# Binding an exposed aromatic patch on the DMP19 C-terminal domain

The site on the C-terminal domain-containing protein of the bacterial DNA mimic DMP19 family posed a problem of mixed chemistry. Phenylalanine and leucine side chains lay on its helical surface among carboxylates, amides and an arginine. A binder had to cover the greasy groups while leaving their polar neighbours either in water or with suitable partners.

The target sequence: MDAALARTLVEALQAEVNNGGFEQFFFNSAGDRTRETIEALSAIGAHHTASIVRRAAAKFPGGLPPEDHFARQRLLLDRVSPDSDAFSEEDAAFLEHREDLEALVSKYAG

The starting design, an 80-residue helical minibinder: MLEKVDALAEEILGKIKKVEKENGQITAGEFEDLFEEFFAGVQALVKIDPAQAPAMLALRDARNFQLYQHVSQHRKENPQ

The predicted pose of the binder on its target:
Amino acid sequence: MDAALARTLVEALQAEVNNGGFEQFFFNSAGDRTRETIEALSAIGAHHTASIVRRAAAKFPGGLPPEDHFARQRLLLDRVSPDSDAFSEEDAAFLEHREDLEALVSKYAG
Amino acid sequence: MLEKVDALAEEILGKIKKVEKENGQITAGEFEDLFEEFFAGVQALVKIDPAQAPAMLALRDARNFQLYQHVSQHRKENPQ
């Protein structure tokens, strides 16, 4: 995976989840590239974080959020997180910052 | 142009509140239609001023999430 792309995807994930959790990540445009974001995390060696994102994504029907922004937003409101609490465990796990994503991205980028 | 993105978001919020007042709850379909309207409006502004596109799209996403949070909270306070 291109190092600049991996940095962009990982930084977008961090910005969204640190601010409003996985609900914010999936609601906003960063969620369009959920599959690529998981790939980026794996590529930089962030396997624990990748597993967290996979678990959050699996809550969508079909096991992955739609890439279509509006379809994903509709599912989030109606089915996935109608009470705005679907990702409480994944948010908590992500915010422990068990893996230093900035360091892993920097090492991957050389 | 950022103030125009904010103005569009406020216009959409007003439409959401009108639906909530008239119907008790906004449906997911009605909400999606208004999001599409907001996104289309911001895209028109981006075409006018492409140099500010990154800032406008970031503000669009922040305001769009605020609209979603409003709807989610209103639904909790006014269950069917």

All structures here were computed, and every change in binding is a prediction rather than a measurement.

Binder helix 2 laid F31, F35 and F39 along a strip formed by target L77, F27, Q73, F70 and H69. Helix 3 brought binder N64, F65 and Y68 around target F27, with polar contacts at either end. Each mutant was made from, and compared with, the best design so far, called the reference, which at first was the starting design.

## Helix 3 around target F27 and E23

The binder replacement F65G was predicted to weaken binding. The phenylalanine had rested against target E23, Q24 and F27, and without it the binder could not be placed reliably on the target. Glycine removes the whole ring and also makes a helix more flexible, so either effect could have contributed.

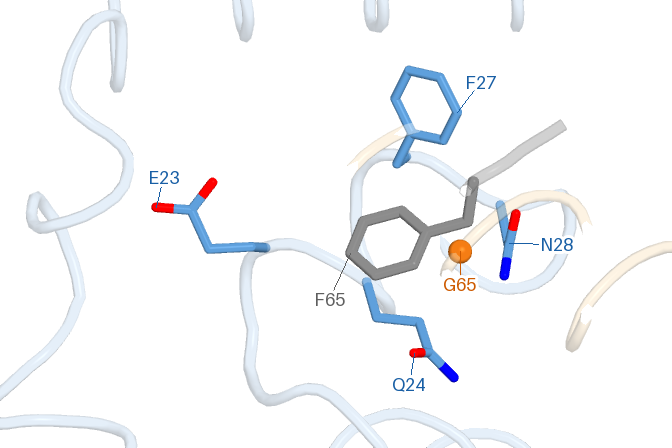
Binder F65G near target E23, Q24, F27 and N28, with the old side chain gray, the new residue orange and the target residues blue. Dashes in these pictures mark polar contacts in a single prediction; the text goes by what most predictions agree on, which may be fewer bonds.

The double mutant D61P and Y68Q was disfavored by the calculation. Binder D61 had hydrogen-bonded to target S29, while binder Y68 had bonded to target E23 and covered F27 and L77. The mutant's binding geometry was too uncertain to show what became of these contacts. Proline may have distorted helix 3, and glutamine offered no aromatic face, but their effects could not be separated.

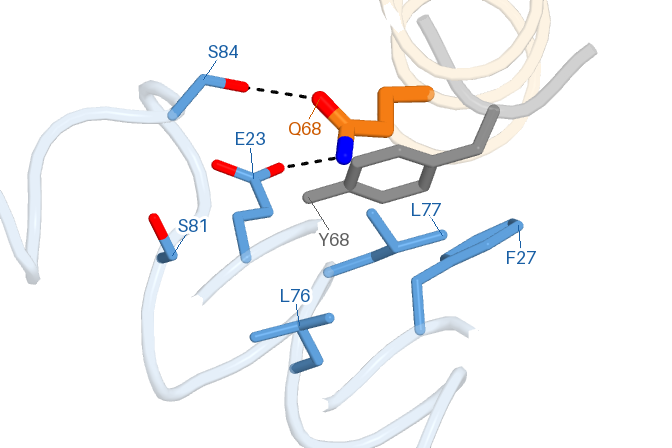
Binder Y68Q with target E23, F27, L77 and nearby residues.

With E32V and Y68H together, predicted affinity increased greatly. Binder E32 had touched target F70 and formed a salt bridge with R74; valine gave up the charge pair and nestled against target F70, Q73 and R74. Histidine at binder position 68 kept the hydrogen bond to target E23 and the contact with F27, but no longer reached L77, which binder A28 now met. A few contacts elsewhere lapsed, including that of binder V71 with target L77. The smaller side chains may have let the helices settle better, though neither could be credited alone. This mutant became the reference.

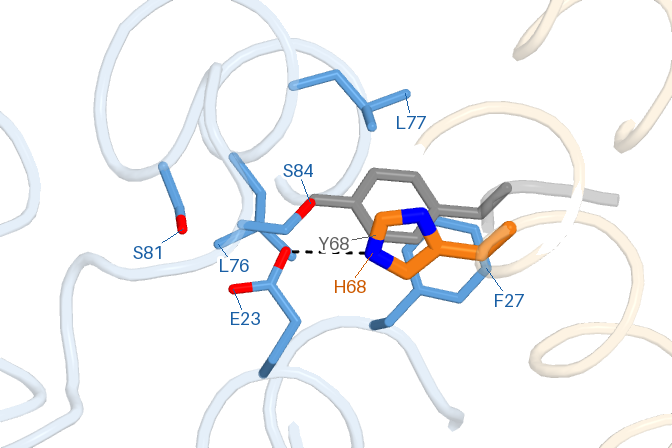
Binder Y68H beside target E23, F27 and L77.

## The binder's aromatic side chains

F39S left predicted affinity essentially unchanged and was not kept. The binder phenylalanine had contacted target H69 and F70, whereas serine reached only F70. Apparently this ring contributed little on balance, despite lying in the interface.

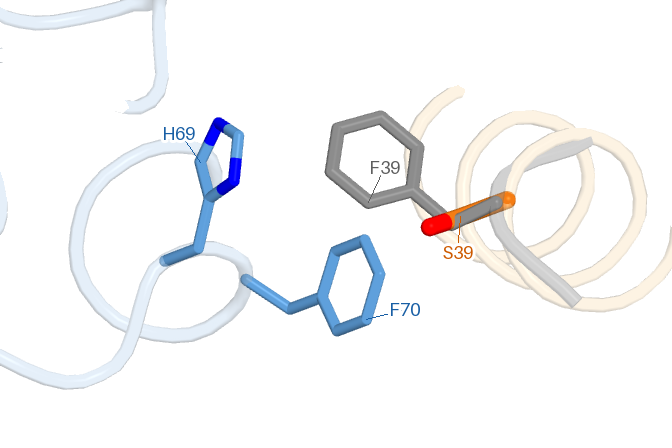
Binder F39S next to target H69 and F70.

Combining F35W with S72Q was computed to be strongly unfavorable. In the reference, binder F35 leaned on target F27, and tryptophan extended that contact to Q73 and L77. Binder Q72 preserved the serine's hydrogen bond to target S84 and added one to the backbone of S81. Meanwhile binder V32 lost touch with target Q73, and binder H68 no longer lay as closely against target E23. The added bulk may have made its new contacts at the expense of the surrounding fit.

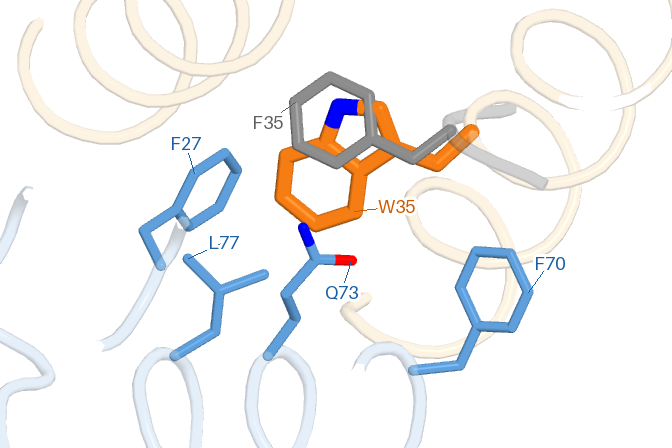
Binder F35W among target F27, F70, Q73 and L77.

The predicted effect of F65Y with S72V was neutral, so the reference stayed. Tyrosine at binder position 65 retained target Q24 and F27 while losing E23, and valine at 72 exchanged the hydrogen bond to target S84 for a simple packing contact. This suggested that position 65 could accept another six-membered aromatic ring, and that the bond to target S84 was dispensable.

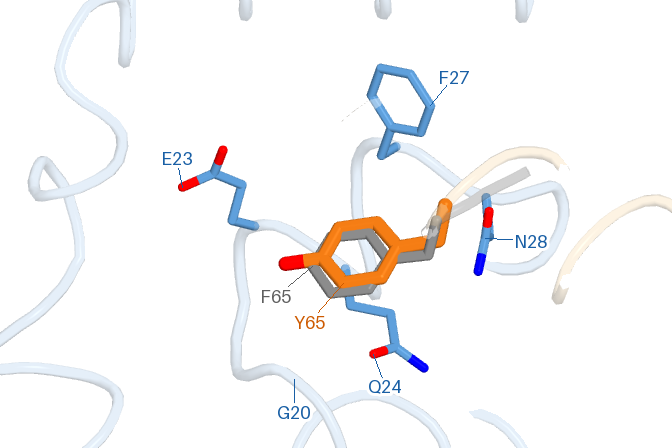
Binder F65Y with target G20, E23, Q24, F27 and N28.

Predicted affinity decreased when F31W was paired with F65I. Binder W31 touched target F27 and L77, just as the phenylalanine had. Binder I65, however, lost target E23 and F27 and sat against Q24 and N28. The contacts pointed to position 65, where a short, branched side chain seemed a poor substitute for a flat ring, although a cost from the tryptophan could not be excluded.

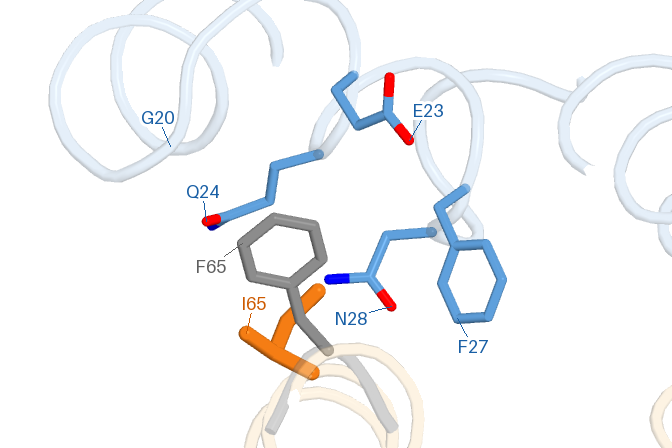
Binder F65I near target E23, Q24, F27 and N28.

## Binder position 64 and target N28

The single replacement N64I had a strongly negative predicted effect. The binder asparagine had lain against target F27 and hydrogen-bonded to N28. Isoleucine kept the first contact but could not make the second, and a backbone hydrogen bond from binder D61 to target N28 also disappeared. Being next to a phenylalanine did not make this a suitable place for a bulky hydrophobic group.

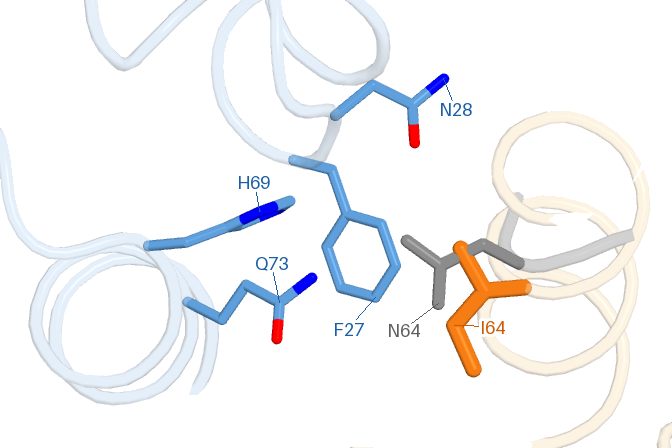
Binder N64I facing target F27, N28, H69 and Q73.

N64G was predicted to strengthen binding markedly, and it was carried into the reference. Glycine only grazed target F27, and binder R60 regained a hydrogen bond to target S29. The same bonds to target N28 were lost as with isoleucine, so their loss alone could not explain that earlier result. A steric reading fitted both mutants better: space beside target F27 was probably tight, so that a branched side chain crowded it and removing the side chain relieved it. Any cost of placing glycine in a helix was apparently outweighed.

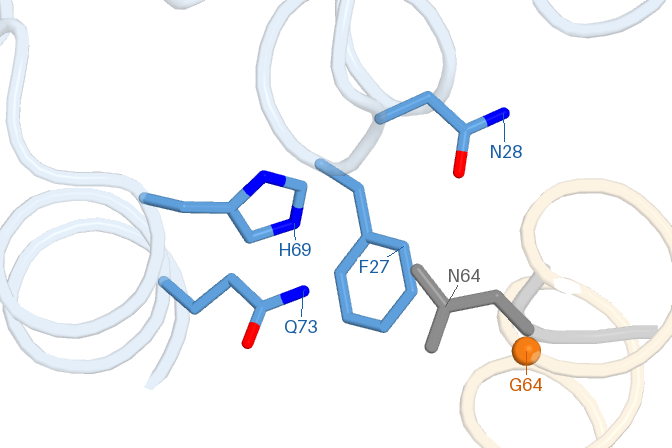
Binder N64G facing target F27, N28, H69 and Q73.

## Contacts around target R74, L77 and F27

The calculation disfavored V32G combined with H68Y. Removing the binder valine gave up its fit against target F70, Q73 and R74, leaving a backbone hydrogen bond to R74. The restored tyrosine bonded to target E23, as histidine had, and spread beyond F27 onto L76 and L77. Its wider footprint was not enough to carry the pair. The result was consistent with a useful role for the valine, a preference for the smaller ring at 68, or both.

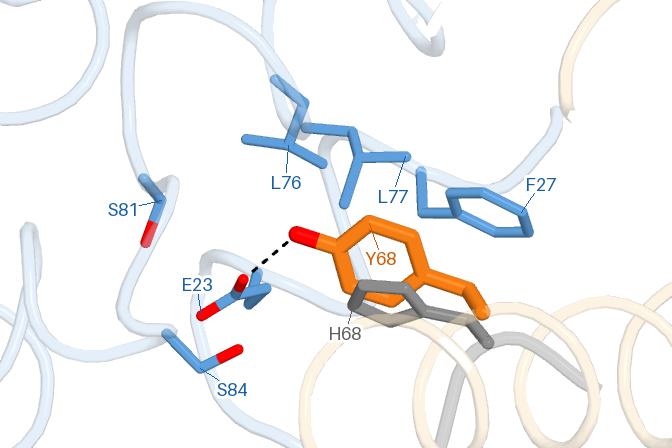
Binder H68Y with target E23, F27, L76, L77, S81 and S84.

F65I together with R75P caused a large decrease in predicted affinity. Binder I65 again traded target E23 and F27 for N28, and binder D61 lost its contacts with target N28 and the S29 backbone. Binder R75 had only brushed target L77 and P82, and proline made no lasting contact. Little direct interaction was therefore at stake at 75, but proline lacks a backbone amide hydrogen and may have compounded the loss of the ring by disturbing helix 3.

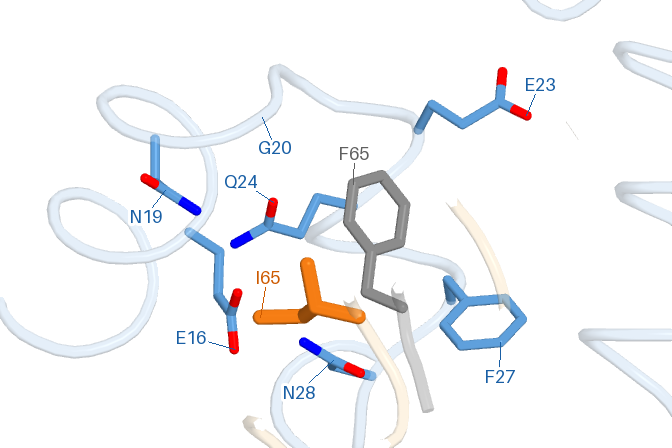
Binder F65I with target E16, E23, Q24, F27, N28 and their neighbours.

## Helix 2 beside target F70 and R74

For G29A with H74F, the calculation showed no real preference, and neither replacement was retained. Binder position 29 remained at the fringe of target R74, and binder position 74 had no persistent target partner as either histidine or phenylalanine. Extra hydrophobic surface presumably had little to cover at these positions.

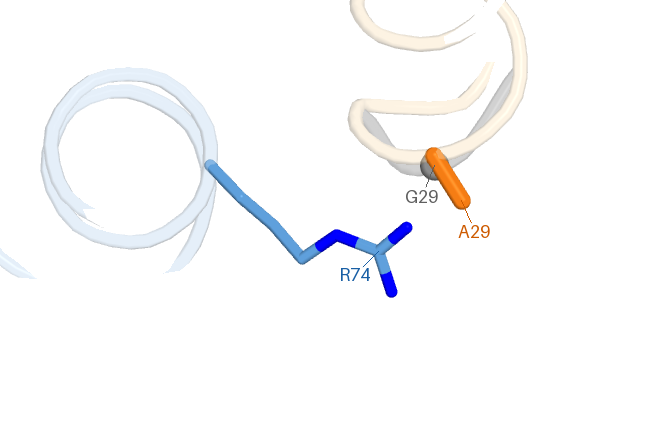
Binder G29A beside target R74.

Pairing G29A with F39L was predicted to weaken binding substantially. Binder A29 made no sustained contact, and binder L39 kept target F70 but lost H69. Along helix 2, binder A28, F31 and V32 lost their respective contacts with target L77, F27 and Q73. Since alanine had been tolerated in the previous mutant, leucine was the likelier cause. Serine at 39 had also lost target H69 without penalty, so I would suspect that leucine's branched shape shifted the helix, and that the missing ring mattered less.

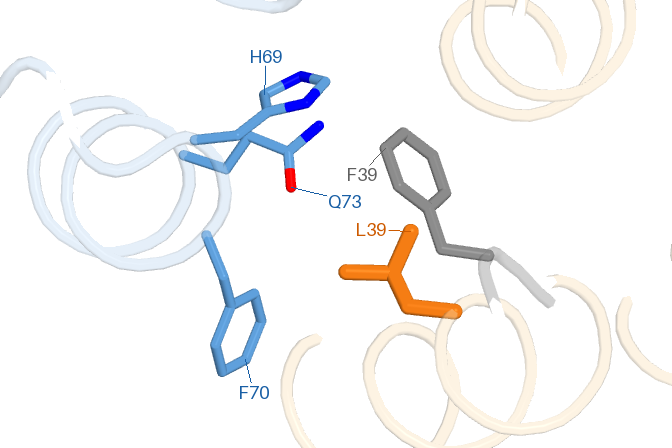
Binder F39L near target H69, F70 and Q73.

The combination of G29E and F39S had a positive predicted effect and became the reference. Binder S39 again touched only target F70, but this time binder F35 picked up target H69 and F70, and binder H68 reached target L77. Binder E29 had no stable partner, although a longer-range attraction to nearby target R74 was conceivable. Because F39S alone had been neutral before N64G was present, the gain could have come from the glutamate, from the pair, or from serine in its new background.

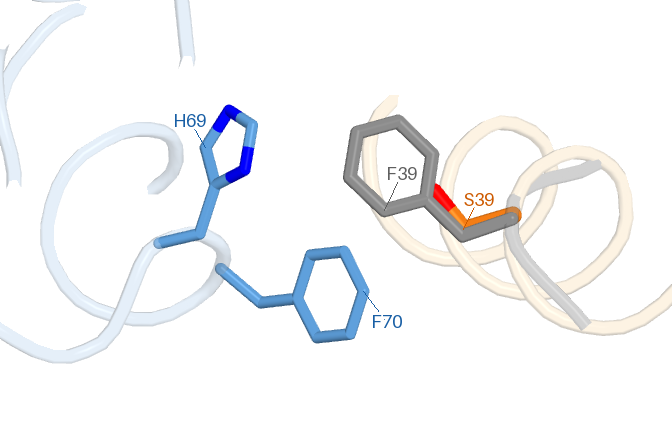
Binder F39S with target H69 and F70.

E36Q made no appreciable difference to predicted binding and was not carried forward. Both binder side chains lay against target F70, and the salt bridge with target R74 became a hydrogen bond. A neutral polar group of the same length seemed to serve about as well as the charge, as often happens where an ion pair is exposed to water.

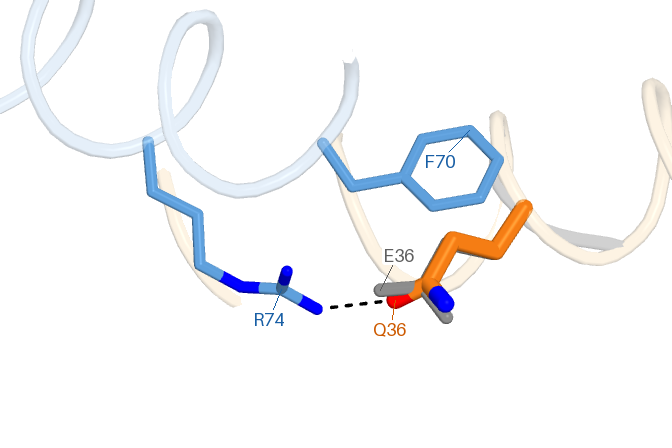
Binder E36Q alongside target F70 and R74.

## The surface of target Q24 and F27

F65H was strongly disfavored by the calculation. The binder phenylalanine had spanned target E23, Q24 and F27, whereas histidine engaged only Q24, through packing and a new hydrogen bond. As a single replacement, it tied the loss directly to position 65. The smaller, more polar ring probably could not cover target F27, a contact that tyrosine had kept and isoleucine had also lost.

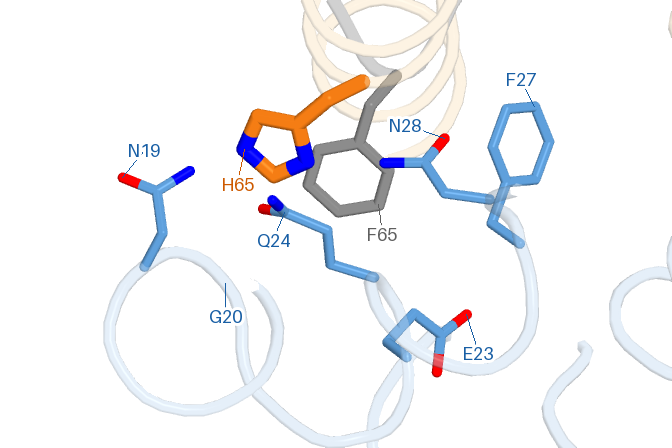
Binder F65H with target N19, G20, E23, Q24, F27 and N28.

## The interface as a whole

The best design in the series carried G29E, E32V, F39S, N64G and Y68H. Its predicted binding was far stronger than that of the starting design, and its interface was modelled with confidence.

Its sequence: MLEKVDALAEEILGKIKKVEKENGQITAEEFVDLFEEFSAGVQALVKIDPAQAPAMLALRDARGFQLHQHVSQHRKENPQ

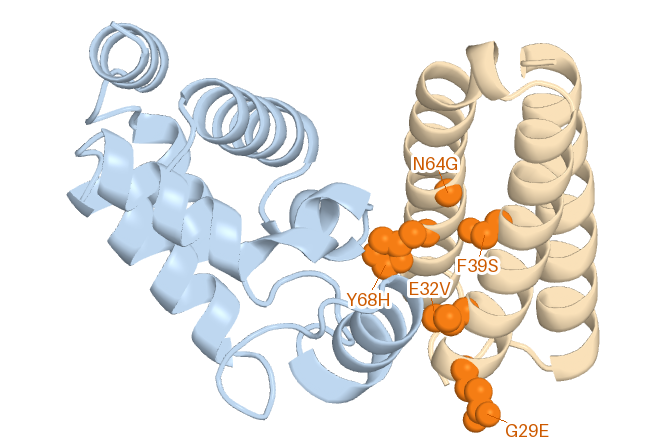
The whole final complex, with the target pale blue, the binder pale orange and the side chains that differ from the start shown as orange spheres.

The predictions favored a binder that surrounded target F27 without crowding it. Binder F31, F35, F65 and H68 supplied the surrounding rings, and glycine was much the best residue tried at 64. Position 65 called for phenylalanine, with tyrosine apparently tolerated. Histidine at 68, bonded to target E23, was favored in combination with a compact hydrophobic valine at 32 against target F70, Q73 and R74.

Around this core, the favored design was polar. Binder D33 and E36 paired with target R74, binder D61 bonded to target S29, and binder S72 bonded to target S84. Glutamine served equally well at binder position 36, and serine sufficed at 39.

The calculations argued most directly against isoleucine at binder position 64 and against losing the six-membered ring at 65. On the less certain evidence of double mutants, they also disfavored tryptophan at 31 or 35, leucine at 39, glycine at 32 and proline within helix 3.